# Nanobody substitutions against a Burkholderiaceae nucleic acid binding protein

The target is a nucleic acid binding protein from Burkholderiaceae: MKKTMFLALALFIASTASGAAELKITAAAMASQYDSESDAASKFTDKPLALTGKLLSLESGLTDDDVVGKLGDDPDTAVRVSFADKASADKVRPRIGQKVTLHCFGAYSTTYPAATDCKFR

The starting nanobody, numbered sequentially along its chain: QWQLVESGGGLVQAGGSLRLSCTASGFTFRRYIMGWYRQTAGNEREWVAWISTSGNLKYADSVKGRFTISRDNAKNTVYLQMNSLKPEDTAVYYCAAAEAGSAPGSEPLYWGQGTPVTVSS

Predicted starting complex, target first:
């Protein structure tokens, strides 16, 4: 017995899951939650985000091609966004000073709100 | 609980090679910038190399052309291949993890325990 059971199990397909629920949030709202809630980092970590805010700056990160943006109202409280690749950062560079929406994943950070793998359409 | 565990250190003659490994657990490895530092007696830790979440690299001038950093996200492991070793490379080598969006000069978030490397003449 057991038969053979069934079997059927093998059909667990990895979902084509770029369709996981993307959280639409502003950079200001995300930053506010980091400021007011001790568990904010864990809530956002690895969560897919459509993150909207004013792009204040783009600067180099720790490696030569790693670009870090600040998204929000104030550079001291802005969400720090790192881009999936240089091409994504280059697409958004003309929009410095403007409101943009980036598609990112929340990143673990202890002291500032952060998002990674960000893309600009 | 996060953990970084280095291995591969030891005694080697000048001109030789060693490969250091660092295996991570307790955090989402692919979301972190990984790197190596080293420390000689009586001195502060010296940065050696970074590898970003997208695989971009940066090296200290003293190791360019001799050391190669790499990562394997499937194994949660970062490597440092050290070739053409010199007595000056003698140090304790530390694995480090930095948050996405880190600026140059900021402190890593996580450190390993260190693995000693001795290069004899």
């Amino acid at each position: 017995m057991k038969k053979t059971m069934f079997l059927a199990l093998a059909l667990f397909i990895a979902s084509t899951a770029s369709g996981a629920a993307e959280l639409k949030i502003t950079a200001a709202a995300m930053a506010s939650q980091y400021d007011s809630e001790s568990d904010a980092a864990s809530k956002f970590t690895d969560k897919p985000l459509a993150l909207t805010g004013k792009l204040l700056s783009l600067e180099s990160g720790l490696t030569d091609d790693d670009v870090v943006g600040k998204l929000g109202d104030d550079p001291d409280t802005a969400v720090r966004v790192s881009f999936a690749d240089k091409a994504s950062a280059d697409k958004v560079r003309p929009r410095i000073g403007q409101k943009v929406t980036l598609h990112c994943f929340g990143a673990y950070s202890t002291t500032y709100p952060a998002a990674t793998d960000c893309k600009f359409r | 609980q996060w953990q970084l565990v280095e291995s591969g250190g030891g005694l080697v003659q000048a001109g030789g090679s060693l490969r250091l490994s660092c295996t991570a657990s307790g955090f989402t490895f692919r979301r972190y910038i990984m790197g190596w530092y080293r420390q000689t007696a009586g001195n502060e830790r010296e940065w050696v190399a970074w590898i970003s979440t997208s695989g971009n690299l940066k090296y200290a001038d003293s190791v360019k052309g001799r050391f190669t950093i790499s990562r394997d996200n499937a194994k949660n492991t970062v490597y440092l291949q050290m070739n053409s070793l010199k007595p000056e490379d003698t140090a304790v080598y530390y694995c480090a993890a930095a948050e996405a969006g880190s600026a140059p000069g900021s402190e890593p978030l996580y450190w390993g325990q260190g693995t000693p490397v001795t290069v004899s003449s």

Every structure and binding outcome here is a computational prediction, not a measurement.

## Candidate 1: Y32W

Binder Y32, in CDR1, rests against target Y108. With tryptophan there, predicted binding is about the same, and the starting design remains the incumbent. W32 meets the same tyrosine, so the larger ring apparently adds little.

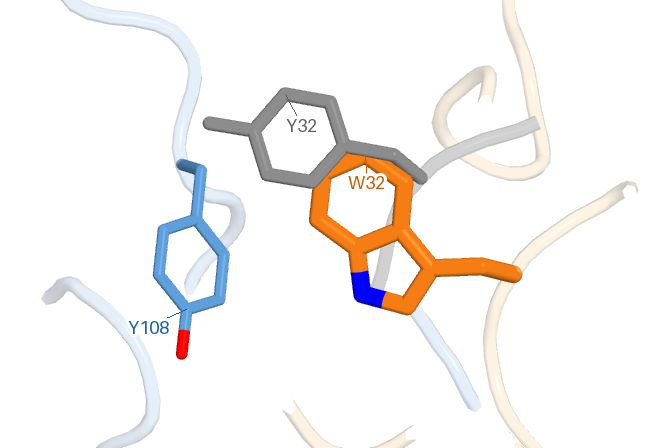
Y32W beside target Y108, with the old side chain gray, the new one orange and target residues blue. In every panel, a dashed line is a polar contact in that particular model; the discussion ignores those that don't recur across predictions.

## Candidate 2: A103L

In CDR3, A103 only grazes target L62. Leucine makes the modelled interaction much stronger, and this candidate becomes the incumbent. L103 lies against E59 and V68 on the target's strands, while the binder's G101 backbone gains a hydrogen bond to target R80. The longer nonpolar side chain probably covers surface that alanine cannot reach.

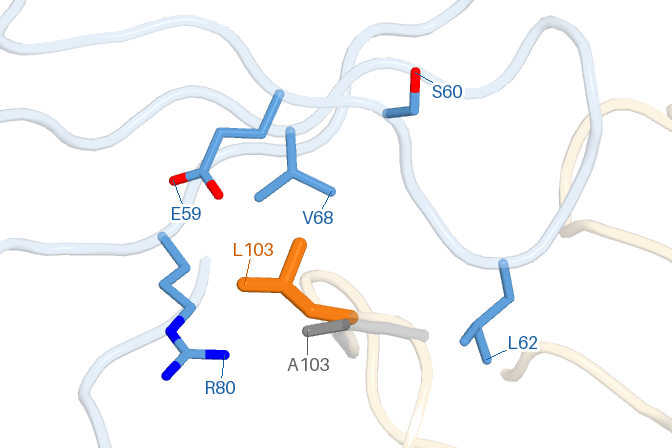
A103L among target E59, L62, V68 and R80.

## Candidate 3: R31E and E99I

R31 in CDR1 forms salt bridges with target D46 and D117, and E99 in CDR3 hydrogen-bonds to the target loop at S109 and T110. Together, the substitutions are predicted to weaken binding greatly, and both are dropped. The variant cannot be placed reliably on the target. Charge repulsion and lost hydrogen bonds are plausible causes, but this candidate cannot separate them.

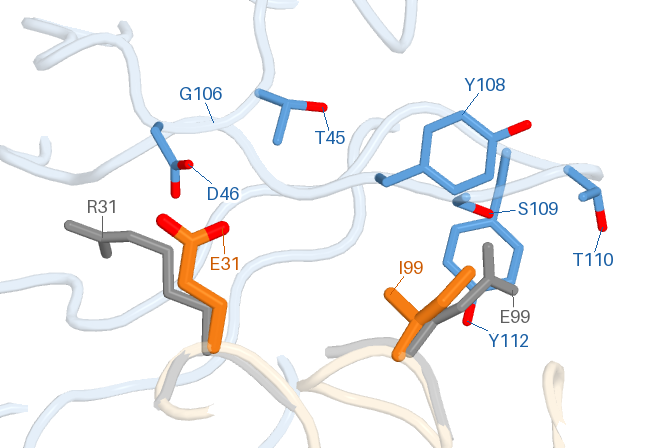
R31E and E99I laid onto the earlier design's pose, near target D46, S109 and T110.

## Candidate 4: Y32R

In the incumbent, Y32 has only glancing contact with target Y108. Arginine leaves predicted binding essentially level and is not kept. R32 lies along Y108 and hydrogen-bonds to its backbone, a gain perhaps offset by the cost of ordering a flexible side chain.

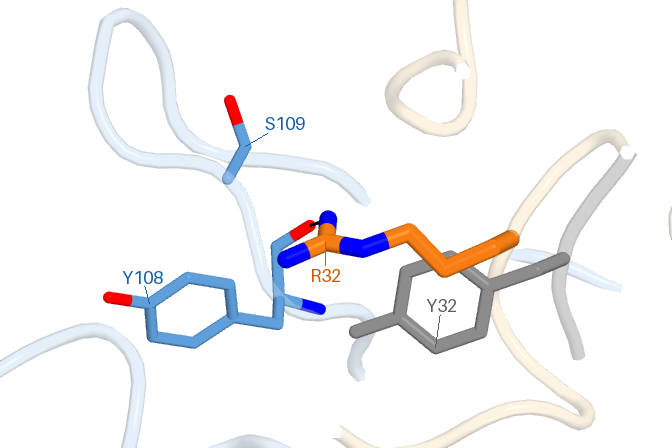
Y32R beside target Y108 and S109.

## Candidate 5: A100K

A100 in CDR3 uses its backbone to hydrogen-bond to target Y112. The modelled interaction gets weaker with lysine, so alanine stays. K100 reaches target S82 and forms a salt bridge with D117, but the bond to Y112 disappears. Accommodating the long side chain may pull the backbone out of place.

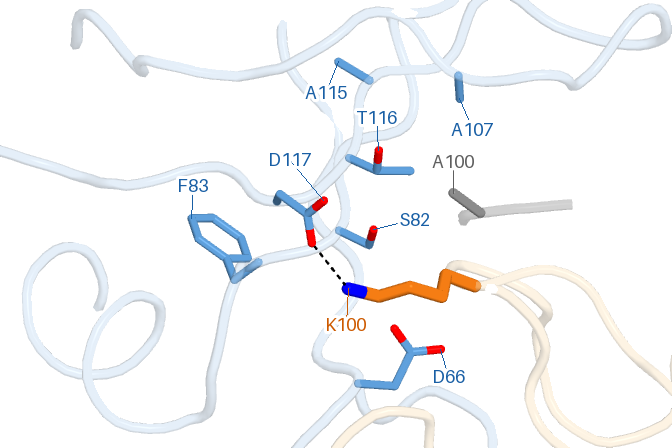
A100K near target S82, A107 and D117.

## Candidate 6: S102Y and P104Q

In CDR3, S102 touches target L62 and makes a backbone hydrogen bond to Y112, while P104 skims target S60, G61 and L62. The pair is predicted to weaken binding and is set aside. Y102 preserves serine's contacts, and Q104 adds backbone hydrogen bonds with S60 and G61. These contacts do not explain the loss; tyrosine's bulk or the removal of proline's rigidity could contribute.

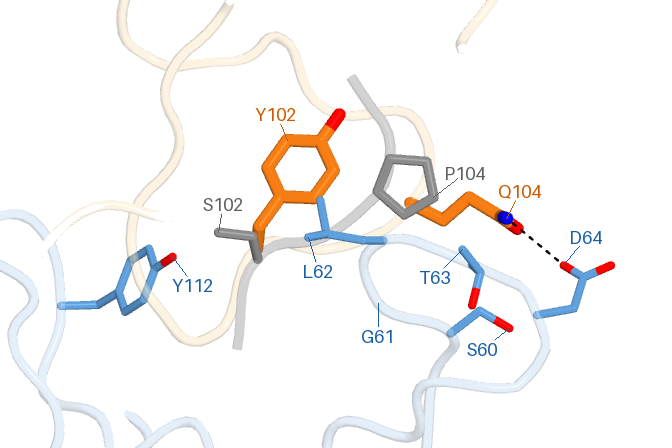
S102Y and P104Q with target S60, G61, L62 and Y112.

## Candidate 7: I33V

I33 in CDR1 sits against target L62. Shortening it to valine makes no appreciable difference to predicted binding, and the incumbent stands. V33 still reaches L62, suggesting that either branched nonpolar side chain serves.

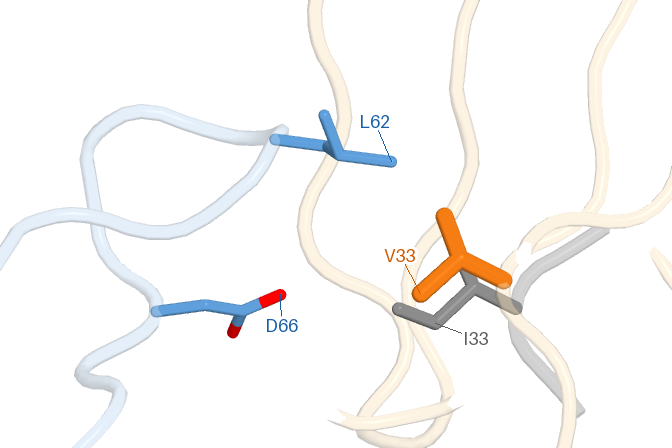
I33V beside target L62 and D66.

## Candidate 8: E99I

Binder E99 contacts target Y108 and hydrogen-bonds to the S109 side chain and the backbones of S109 and T110. Isoleucine alone is predicted to weaken binding, so glutamate is retained. The pose shifts: I99 settles against target R80, V81, A114 and T116, and binder I33 and K58 lose contacts with target L62 to D64. A nonpolar side chain cannot accept the hydrogen bonds that probably anchor the pose. The loss is smaller than in candidate 3, suggesting that R31E does additional harm there.

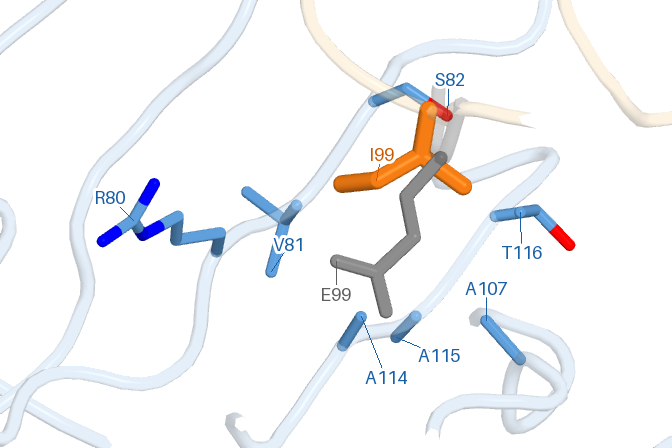
E99I with the old binder laid onto the new pose, near target R80, V81, A114 and T116.

## Candidate 9: A100V

Binder A100 engages target Y112 through a backbone hydrogen bond. With valine, the modelled interaction gets stronger, and A100V joins A103L in the incumbent. V100 keeps that bond and adds contact with target A107. Unlike lysine, valine seems compact enough to add packing without disturbing the backbone.

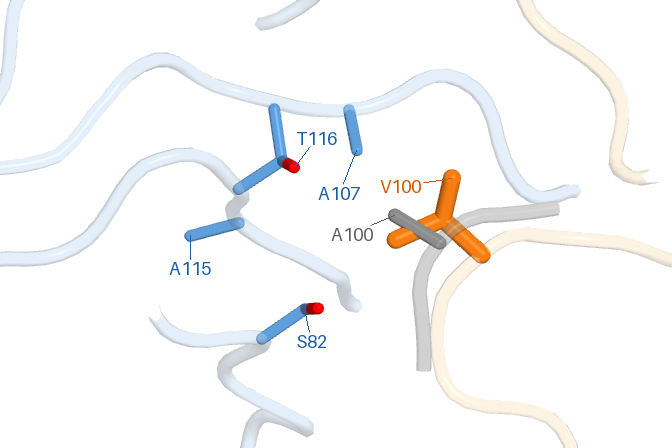
A100V among target S82, A107 and T116.

## Candidate 10: R30M and N56R

R30 in CDR1 brushes target D46, and N56 in CDR2 lightly touches target T63 and D64. Predicted binding hardly moves, and neither substitution is carried forward. M30 has no consistent partner, while R56 hydrogen-bonds to the backbone of target A84. Both changes may be neutral, or their effects may cancel.

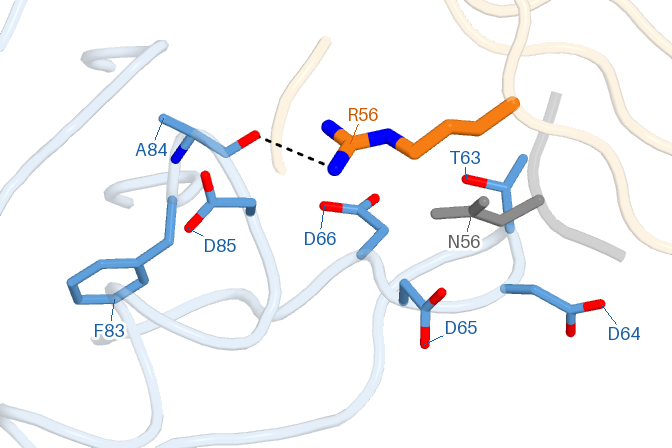
N56R near target T63, D64 and A84.

## Candidate 11: N56Y

Binder N56 lies just within reach of target T63 and D64. Tyrosine makes the modelled interaction much weaker, and the incumbent holds. Y56 rests on target D65. Elsewhere, binder V100 gains packing, but E99 loses a hydrogen bond to target T110 and R31 loses touch with target T45. The ring may nudge the binder out of position, though these changes do not readily explain so large a loss.

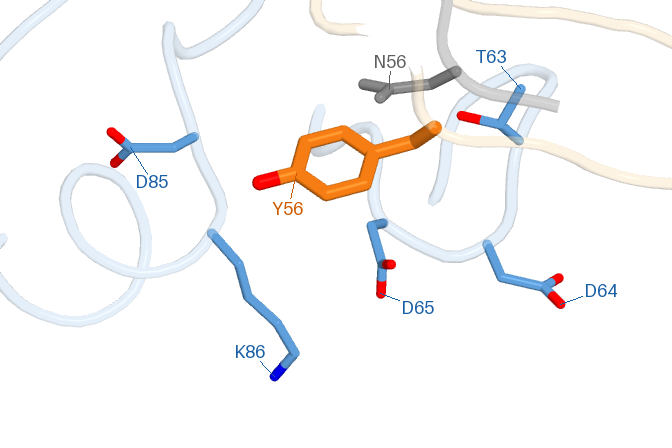
N56Y with target T63, D64 and D65.

## Candidate 12: L57T and S106D

L57 in CDR2 shares a backbone-to-backbone hydrogen bond with target D64, whereas S106 in CDR3 has no lasting target contact. This pair is predicted to strengthen binding, and both substitutions enter the incumbent. T57 keeps the backbone bond, and D106 forms a salt bridge with target R80. The new charge pair is a likely explanation, but neither substitution is tested alone.

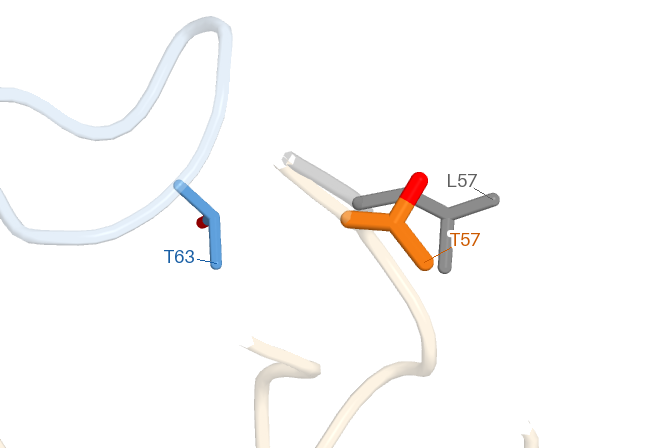
L57T beside target T63.

## Candidate 13: S102Y and L103Y

Binder S102 touches target L62 and now hydrogen-bonds to Y112 through both backbone and side chain; binder L103 covers target E59 and V68. With tyrosine at both positions, the modelled interaction gets far weaker, and the pair is discarded. No dependable pose emerges. Adjacent large rings may overcrowd this closely fitted part of CDR3, although their separate effects are unknown.

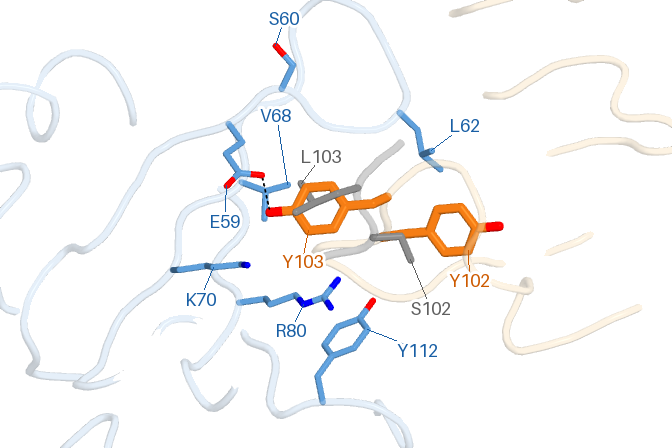
S102Y and L103Y among target E59, L62, V68 and Y112.

## Candidate 14: N56Y

In the incumbent carrying T57 and D106, N56 still only grazes target T63 and D64. Tyrosine leaves predicted binding about unchanged and is not adopted. Y56 makes faint contact with target T63 and D65. The contrast with candidate 11 suggests that the ring's cost depends on the surrounding sequence.

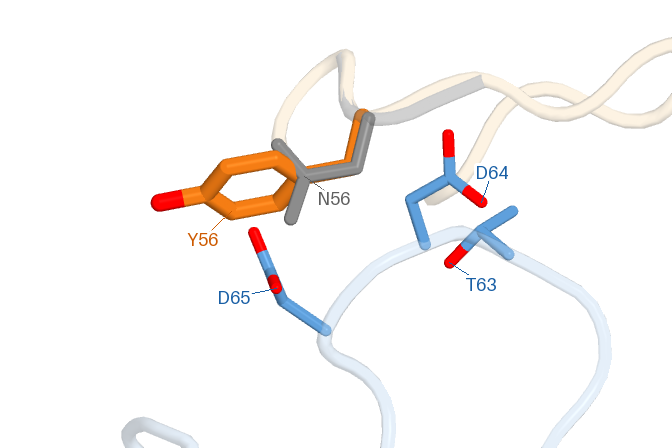
N56Y near target T63, D64 and D65.

## Candidate 15: Y32W

Binder Y32 just reaches target Y108 in the current incumbent. The modelled interaction holds steady with tryptophan, so tyrosine stays. W32 meets Y108 more fully, but as with arginine, extra contact here seems to count for little.

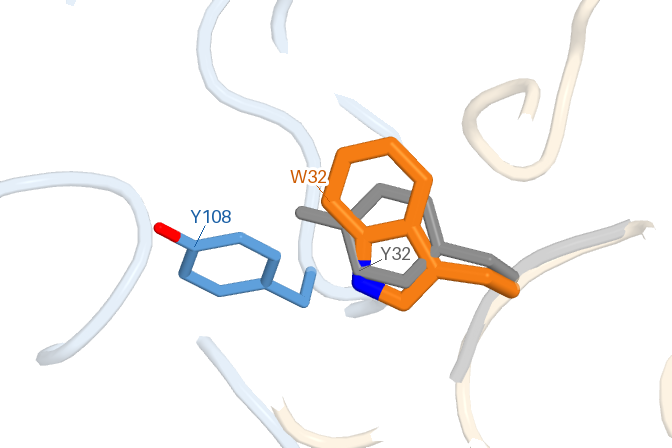
Y32W next to target Y108.

## Candidate 16: W50F

W50 in CDR2 leans on target L62. Phenylalanine gives similar predicted binding, leaving the incumbent in place. F50 maintains the contact, so a smaller aromatic ring appears sufficient.

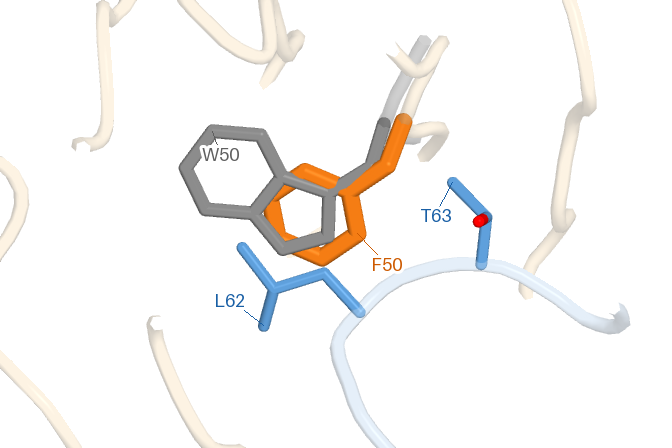
W50F beside target L62 and T63.

## What the predictions favor

The best design carries L57T, A100V, A103L and S106D. Its interface is modelled with confidence, and it is predicted to bind much more strongly than the starting nanobody.

Its sequence: QWQLVESGGGLVQAGGSLRLSCTASGFTFRRYIMGWYRQTAGNEREWVAWISTSGNTKYADSVKGRFTISRDNAKNTVYLQMNSLKPEDTAVYYCAAAEVGSLPGDEPLYWGQGTPVTVSS

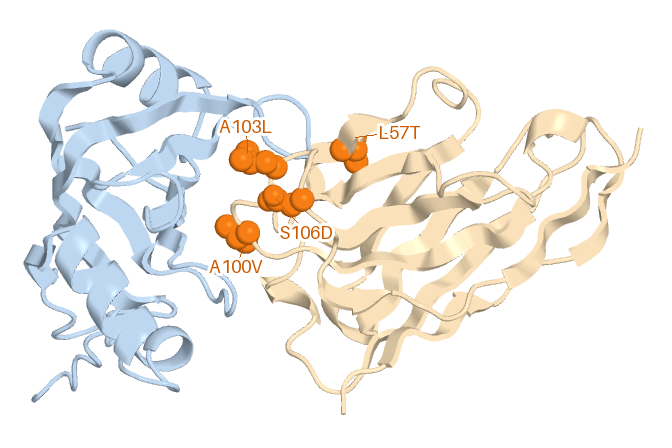
The final complex, with the target pale blue, the binder pale orange and the L57T, A100V, A103L and S106D side chains as orange spheres.

The predictions favor an interface carried mainly by the binder's CDR3. Glutamate at 99 supplies hydrogen bonds to the target loop from S109 to T111. Compact valine at 100 meets target A107, and leucine at 103 covers target E59 and V68. Between them, small G101 and S102 hydrogen-bond to target R80 and Y112, respectively. Aspartate at 106, opposite target R80, is favored in combination with threonine at 57.

Around this core, binder R31 offers a positive charge to target D46, and nonpolar side chains at binder positions 33 and 50 flank target L62, each tolerating a slightly smaller replacement. Binder position 32 accepts tyrosine, tryptophan or arginine about equally.

The predictions disfavor isoleucine at 99, especially alongside an acidic residue at 31, and lysine at 100. They also disfavor tyrosine at 102 paired with either P104Q or L103Y, while tyrosine at 56 is neutral at best. Added contacts tend to pay off in these models only when CDR3 keeps its hydrogen bonds to the target loop from S109 to Y112.